# Varying a helical minibinder against hydrogenase 3 maturation protease

The starting design was a 73-residue minibinder that laid two helices across a largely helical surface of its target, the hydrogenase 3 maturation protease from Methanobrevibacter. All structures and binding outcomes here were computed, not measured.

Target sequence: MSLESQLGDFLYSYEKLIVLGVGNVLKCDDGVGPFIIKKLKDEGIETKKIMFIDAETVPENFTGKIKKEKPSHLIIVDACLMDRQPGEIKIVNKHDFANIGISTHSMSLSFFVRYLEKDGDYRIIFVGIEPESMDYADKPTCVVENAAYEFIDTLKGIL

Starting binder: LRGLSKEQLRRYEAIDAQFDALLFIIQQLQRSPDASEEERKRYDELFVEVYEAKIRFHKAAARLAKRQERARQ

Co-folded model of the target and the binder:
Amino acid sequence: MSLESQLGDFLYSYEKLIVLGVGNVLKCDDGVGPFIIKKLKDEGIETKKIMFIDAETVPENFTGKIKKEKPSHLIIVDACLMDRQPGEIKIVNKHDFANIGISTHSMSLSFFVRYLEKDGDYRIIFVGIEPESMDYADKPTCVVENAAYEFIDTLKGIL
Amino acid sequence: LRGLSKEQLRRYEAIDAQFDALLFIIQQLQRSPDASEEERKRYDELFVEVYEAKIRFHKAAARLAKRQERARQ
């Protein structure tokens, strides 16, 4: 299925969406989550039903905010080593995302999701973007930046 | 966390990893086929308590980082 079809199916009849960007802005493509959130906020499309959160490396600090907002849908966006081509985007349902890639992010995010679920019945997906480099740099690589814009444009078309 | 020194950040990351290791162990105990329903409920409560301690740790680190960042301005 295409990215558009999968996101469209997930977001069908959403009542309130939060998109959470996770990652380390100092580690090149690992900063793609925060990069996406910054660009989405710059588009000025946040509404009562659409919220963007830049969590950087501490999504744990936003559990209270997310619980208060009571979203129907949550998208978590992060770089993920998935043994695919750099810039490839993969969507994973919450039940499977602890098994995608081998990274400290995926394990920590699974605990985060479990904790959130104690308070509500959220529909949650993980959007992983395959990095090209995670060396120290304060911007994503060109290939991952292009992937970020593909995701952003796709999401805007649905919202 | 931009206001933390390299040493502080390294220690922060180590402590964070220890919280995740503890949460992992609690999950393994809860998922044991030998665990009773009562034990699973207790492990679930423990998971929440540890995760909330992790949240408090992260918030304390953020406050320290912010304070040190201001001191450098």

The binder's first helix gathered Asp20, Leu23 and Gln27 around target Phe111, with Phe24 resting on target Met107. From the second helix, Phe47 and Tyr51 met the same Phe111 ring, and Tyr51 also reached target Glu60, Phe112 and Tyr115. Charges flanked this aromatic patch. On one side, binder Asp44 formed salt bridges with target Arg114 and Lys118. On the other, target Glu60 paired with binder Lys54, lay against binder Ile55 and His58, and came close to the like charge of binder Asp16.

## 1. Phe47Trp

The Phe47Trp mutant seemed, in the model, to bind more strongly than the starting design. Phenylalanine had lain against target Phe111 and Arg114; the indole kept both and extended to Tyr115. The larger ring probably covered more of the aromatic patch, although binder Arg31 now sat near the like charge of target Arg114. This mutant became the current lead.

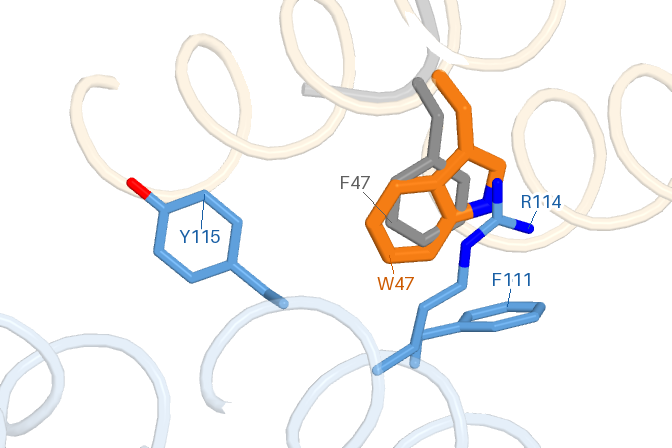
Phe47Trp, with the old side chain in gray, the new one in orange, and target Phe111, Arg114 and Tyr115 in blue. The close-ups each come from a single predicted structure, whose polar contacts are dashed; the text follows the consensus of the predictions, so the two can differ.

## 2. Leu23Trp

With Leu23Trp, predicted binding came out far weaker than for the current lead. Leu23, on the first helix, had nestled against target Phe111, whereas the mutant could not be placed on the target reliably. That left no new contacts to interpret, but an indole may simply have been too bulky beside a ring already surrounded by binder side chains. Leucine stayed.

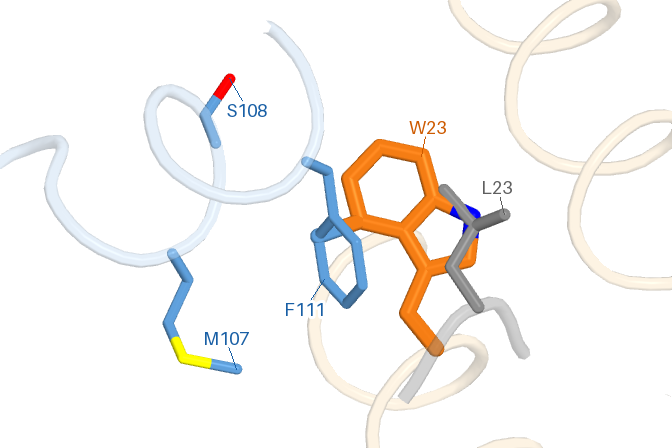
Leu23Trp with target Met107, Ser108 and Phe111.

## 3. Trp47Tyr

Per the model, Trp47Tyr probably lowered affinity, and by a large margin. Tyrosine still touched target Phe111, Arg114 and Tyr115, added Lys118, and hydrogen-bonded to the Phe111 backbone, while binder Gln27 settled against Arg114. These contacts did not explain the loss. Since both phenylalanine and tryptophan fared better here, one possibility is that stripping water from the hydroxyl cost more than its hydrogen bond repaid. The current lead kept Trp47.

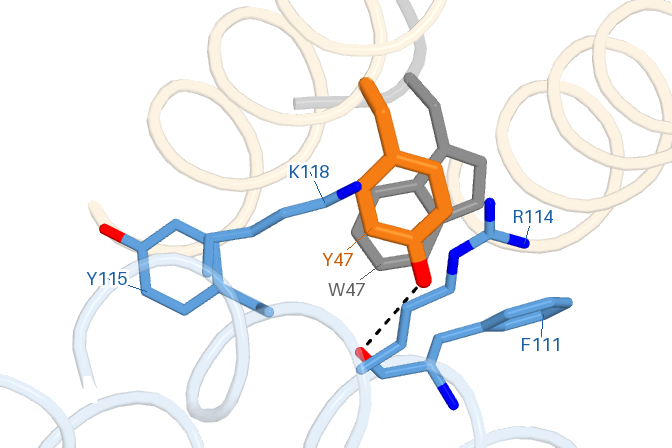
Trp47Tyr with target Phe111, Arg114, Tyr115 and Lys118.

## 4. Leu23Ile

Leu23Ile, compared with the current lead, was predicted to reduce affinity. Both isomers leaned on target Phe111, and binder Trp47 even picked up target Lys118, so no lost contact accounted for the result. Shape is a plausible cause: isoleucine branches nearer the backbone, suits a helix somewhat less, and may have fitted the ring less snugly. The edit was dropped.

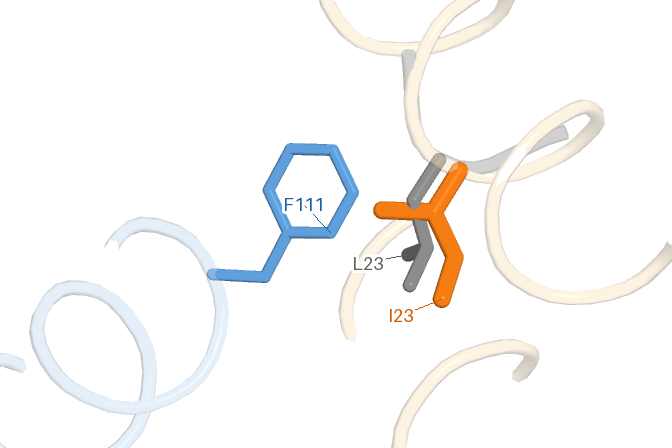
Leu23Ile beside target Phe111.

## 5. Lys59His

Applied to the current lead, Lys59His was computed to be roughly neutral for binding. Lys59, on the second helix, had only grazed target Asn61, whereas histidine lay against it and formed a hydrogen bond. Such a bond replaces bonds to water, which may be why the closer contact brought no clear benefit. Lysine was retained.

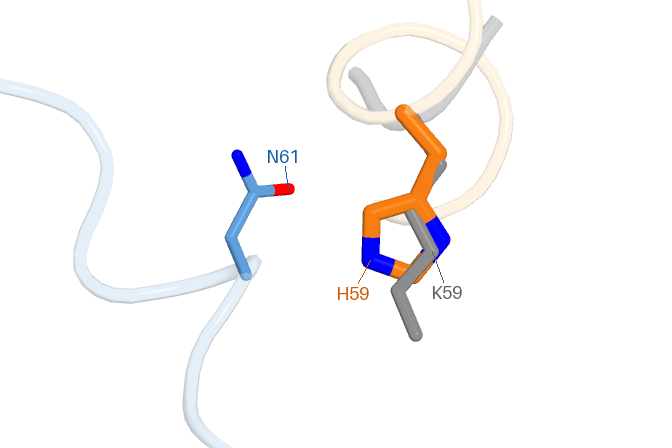
Lys59His beside target Asn61.

## 6. Ala62Thr

Placed in the current lead, Ala62Thr appeared favorable to modelled binding. Alanine, far along the second helix, had made no lasting contact, but threonine hydrogen-bonded to target Asn61. Binder Lys59 also gained a backbone-mediated hydrogen bond with Asn61, while binder Tyr51 lost touch with target Glu60. A short polar side chain likely secured this end of the interface with little loss of flexibility. Thr62 was carried forward alongside Trp47.

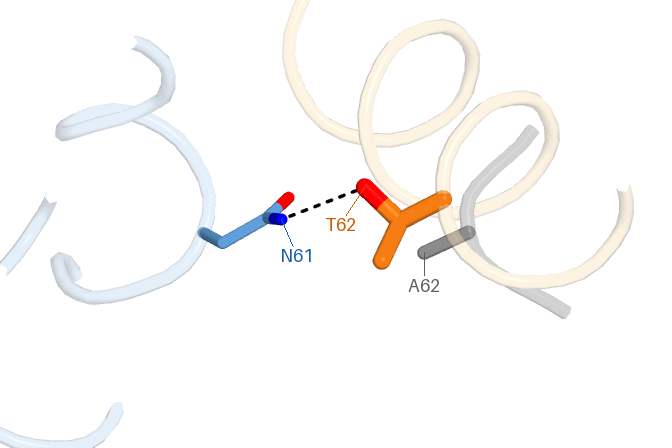
Ala62Thr beside target Asn61.

## 7. Tyr12Phe and Tyr51Asn

The mutant combining Tyr12Phe and Tyr51Asn seemed, by prediction, to bind far less strongly than the current lead. Binder Tyr12 had merely brushed target Val58, while Tyr51 had sat among target Phe111, Phe112 and Tyr115. No trustworthy arrangement of the mutant complex emerged. Replacing a central aromatic ring with a small polar amide was the likelier cause, though this mutant alone could not separate the edits. Neither was kept.

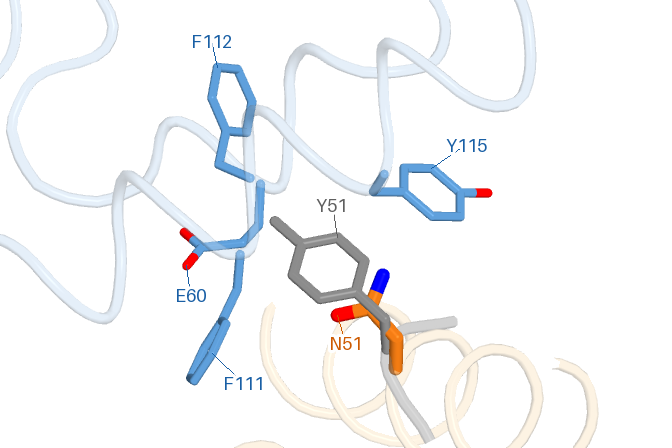
Tyr51Asn, laid onto the earlier design's pose, with target Glu60, Phe111, Phe112 and Tyr115.

## 8. Leu23Trp

With Leu23Trp, now in the design carrying Thr62, computed binding came out far weaker than for the current lead. Leucine had still rested on target Phe111, and the tryptophan mutant again had no dependable position on the target. The distant hydrogen bond to target Asn61 evidently could not offset what was probably crowding near Phe111. Leu23 remained.

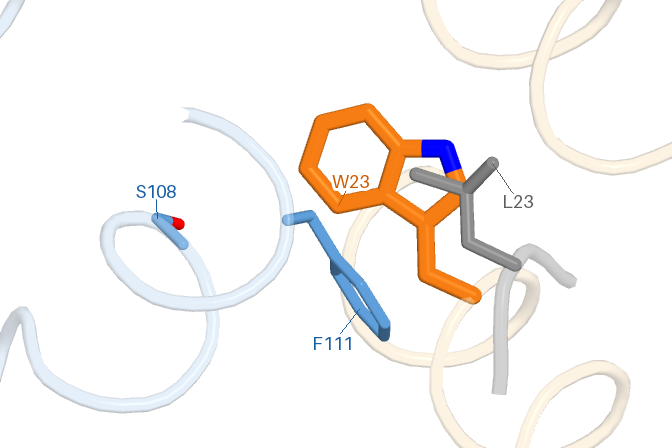
Leu23Trp with target Ser108 and Phe111.

## 9. Asp44Leu

According to the model, Asp44Leu probably lowered affinity relative to the current lead. The aspartate, early in the second helix, had bridged to target Arg114 and Lys118. Leucine made only glancing contact with Arg114, and binder Gln27 slipped off target Phe111. Removing the countercharge for this basic patch was the natural explanation, and Asp44 stayed.

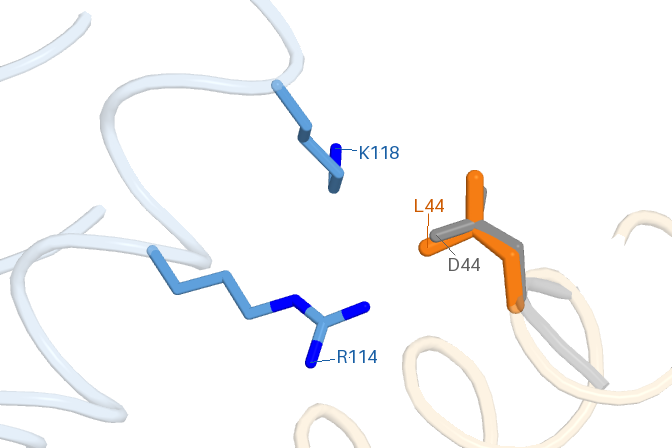
Asp44Leu with target Arg114 and Lys118.

## 10. Glu52Phe

Glu52Phe was predicted to reduce affinity compared with the current lead. On the second helix, glutamate had both lain along target Tyr115 and hydrogen-bonded to it. Phenylalanine scarcely reached that residue, so the edit apparently gave up a polar interaction without gaining any ring stacking in return. It was set aside.

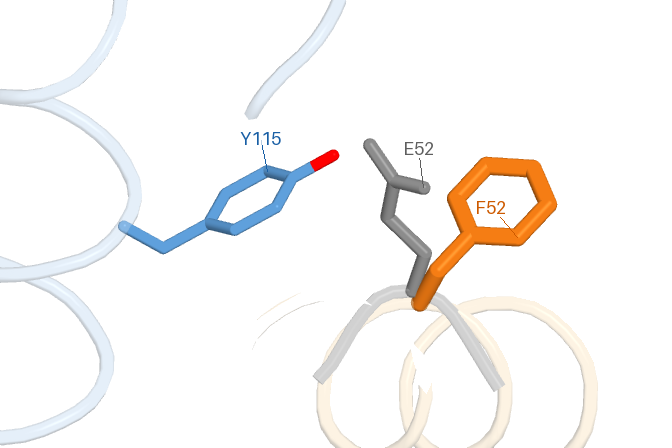
Glu52Phe beside target Tyr115.

## 11. Glu37Pro

Applied to the current lead, Glu37Pro left predicted binding about the same. Neither residue made sustained contact with the target. Proline usually disrupts a helix, but position 37 lay at the start of the second one, where a backbone amide hydrogen is not needed, which may explain the tolerance. The edit was not adopted.

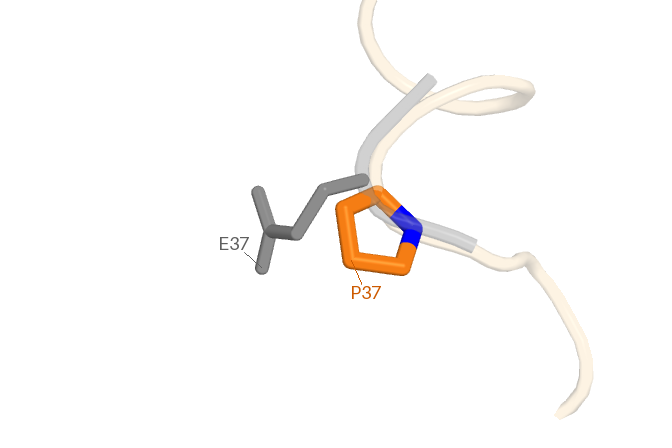
Glu37Pro, with no target residue close enough to be drawn.

## 12. Val48Thr and His58Ser

Val48Thr and His58Ser, placed together in the current lead, appeared favorable to computed binding. Both sat on the second helix. Val48 had rested against target Lys118; threonine kept that contact, added a hydrogen bond to it, and reached target Tyr115. Binder His58 had lain against target Val58 and Glu60, whereas serine stayed against Glu60 and hydrogen-bonded to both Glu60 and Asn61.

The neighbors shifted too. Binder Tyr51 regained target Glu60, binder Lys54 lost both its packing and its salt bridge there, and binder Ile55 parted from target Thr63. Small hydroxyl side chains plausibly suited the polar flanks well enough to outweigh those losses, but neither edit could be credited alone. Both entered the current lead.

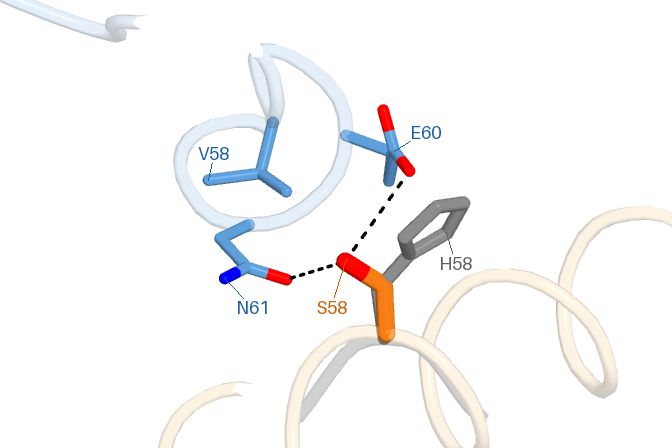
His58Ser with target Val58, Glu60 and Asn61.

## 13. Tyr12Phe

In the model, the Tyr12Phe mutant seemed to bind about as strongly as the current lead. Tyrosine, on the first helix, had skimmed target Val58 and Glu60, and phenylalanine settled more firmly on Val58. Meanwhile binder Gln27 lost contact with target Phe111, Trp47 with target Lys118, and Ser58 gave up its hydrogen bond to target Asn61. The result pointed to Tyr51Asn as the damaging edit in mutant 7, albeit in a slightly different background. Tyr12 stayed.

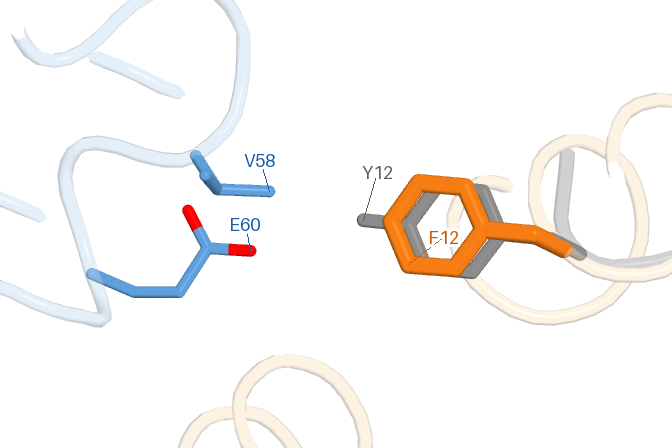
Tyr12Phe with target Val58 and Glu60.

## 14. Lys59His

With Lys59His, now next to binder Ser58 and Thr62, predicted binding came out about equal to that of the current lead. Lysine and histidine each lay against target Asn61 and made a backbone-mediated hydrogen bond with it. The interaction apparently depended little on which side chain was present, and lysine was again retained.

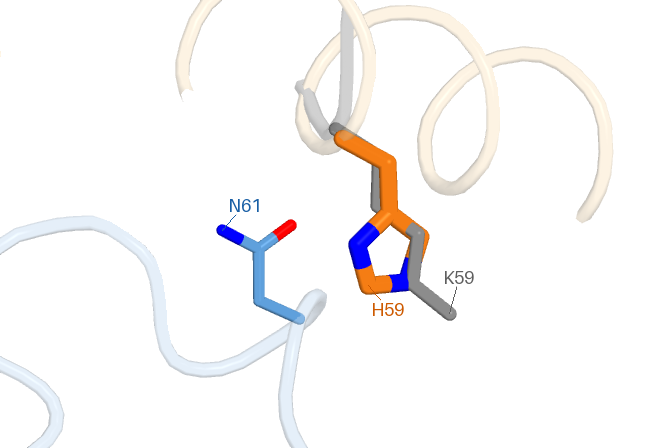
Lys59His next to target Asn61.

## 15. Trp47Tyr and Thr48Val

Per the model, Trp47Tyr with Thr48Val probably lowered affinity relative to the current lead. Tyr47 hydrogen-bonded to the backbone of target Phe111 and touched Phe111 and Arg114, but lacked the indole's reach to Tyr115 and Lys118. Val48 remained against target Lys118 while losing the hydrogen bond to it and the contact with Tyr115. Mutant 3 made tyrosine a likely contributor, but valine's share could not be determined. Neither edit was carried forward.

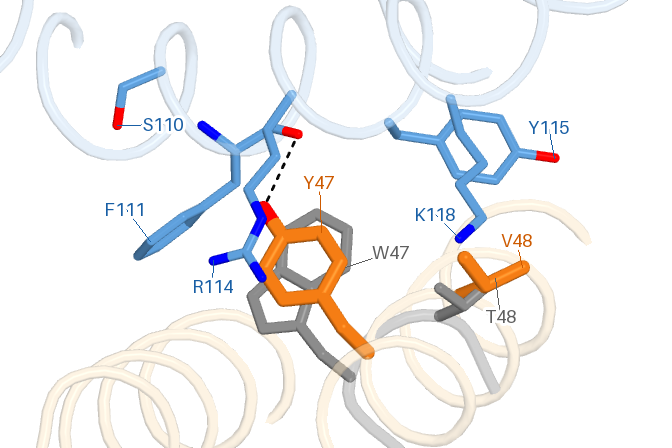
Trp47Tyr and Thr48Val with target Ser110, Phe111, Arg114, Tyr115 and Lys118.

## 16. Gln27Ile

Gln27Ile, compared with the current lead, was predicted to roughly preserve affinity. Glutamine, on the first helix, had leaned on target Phe111 and hydrogen-bonded to Arg114, whereas isoleucine made nonpolar contact with both. The extra packing may have balanced the lost hydrogen bond. Gln27 was left in place.

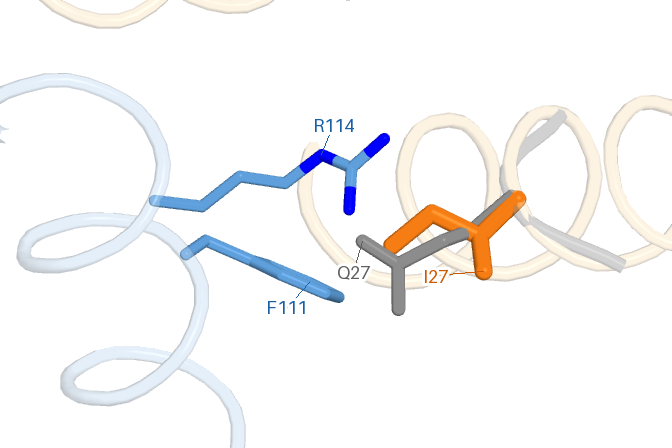
Gln27Ile with target Phe111 and Arg114.

## The final design and what the target wants

The best design overall was mutant 12, carrying Phe47Trp, Val48Thr, His58Ser and Ala62Thr. It was predicted to bind far better than the start, through a confidently modelled interface.

Final binder: LRGLSKEQLRRYEAIDAQFDALLFIIQQLQRSPDASEEERKRYDELWTEVYEAKIRFSKAATRLAKRQERARQ

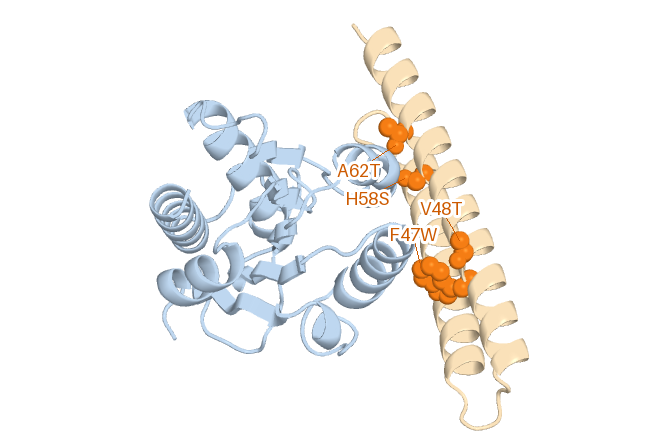
The final complex, with the target in pale blue, the binder in pale orange, and the side chains that differ from the start as orange spheres.

At the center, the predictions favored closely fitted hydrophobic cover for target Phe111, Phe112 and Tyr115: tryptophan at binder position 47, tyrosine at 51 and leucine at 23. Around it they favored polar partners, with binder Asp44 facing target Arg114 and Lys118, Glu52 bonding to target Tyr115, and Thr62 bonding to target Asn61. Binder Thr48 and Ser58, favored as a pair, brought small hydroxyl groups to target Lys118 on one flank and Glu60 and Asn61 on the other.

Binder positions 12, 27, 37 and 59 tolerated the substitutions tried, with no clear gain. The predictions argued against tryptophan or isoleucine at 23, tyrosine at 47, and most likely a small polar residue at 51, and against trading the acidic side chains at 44 and 52 for hydrophobic ones.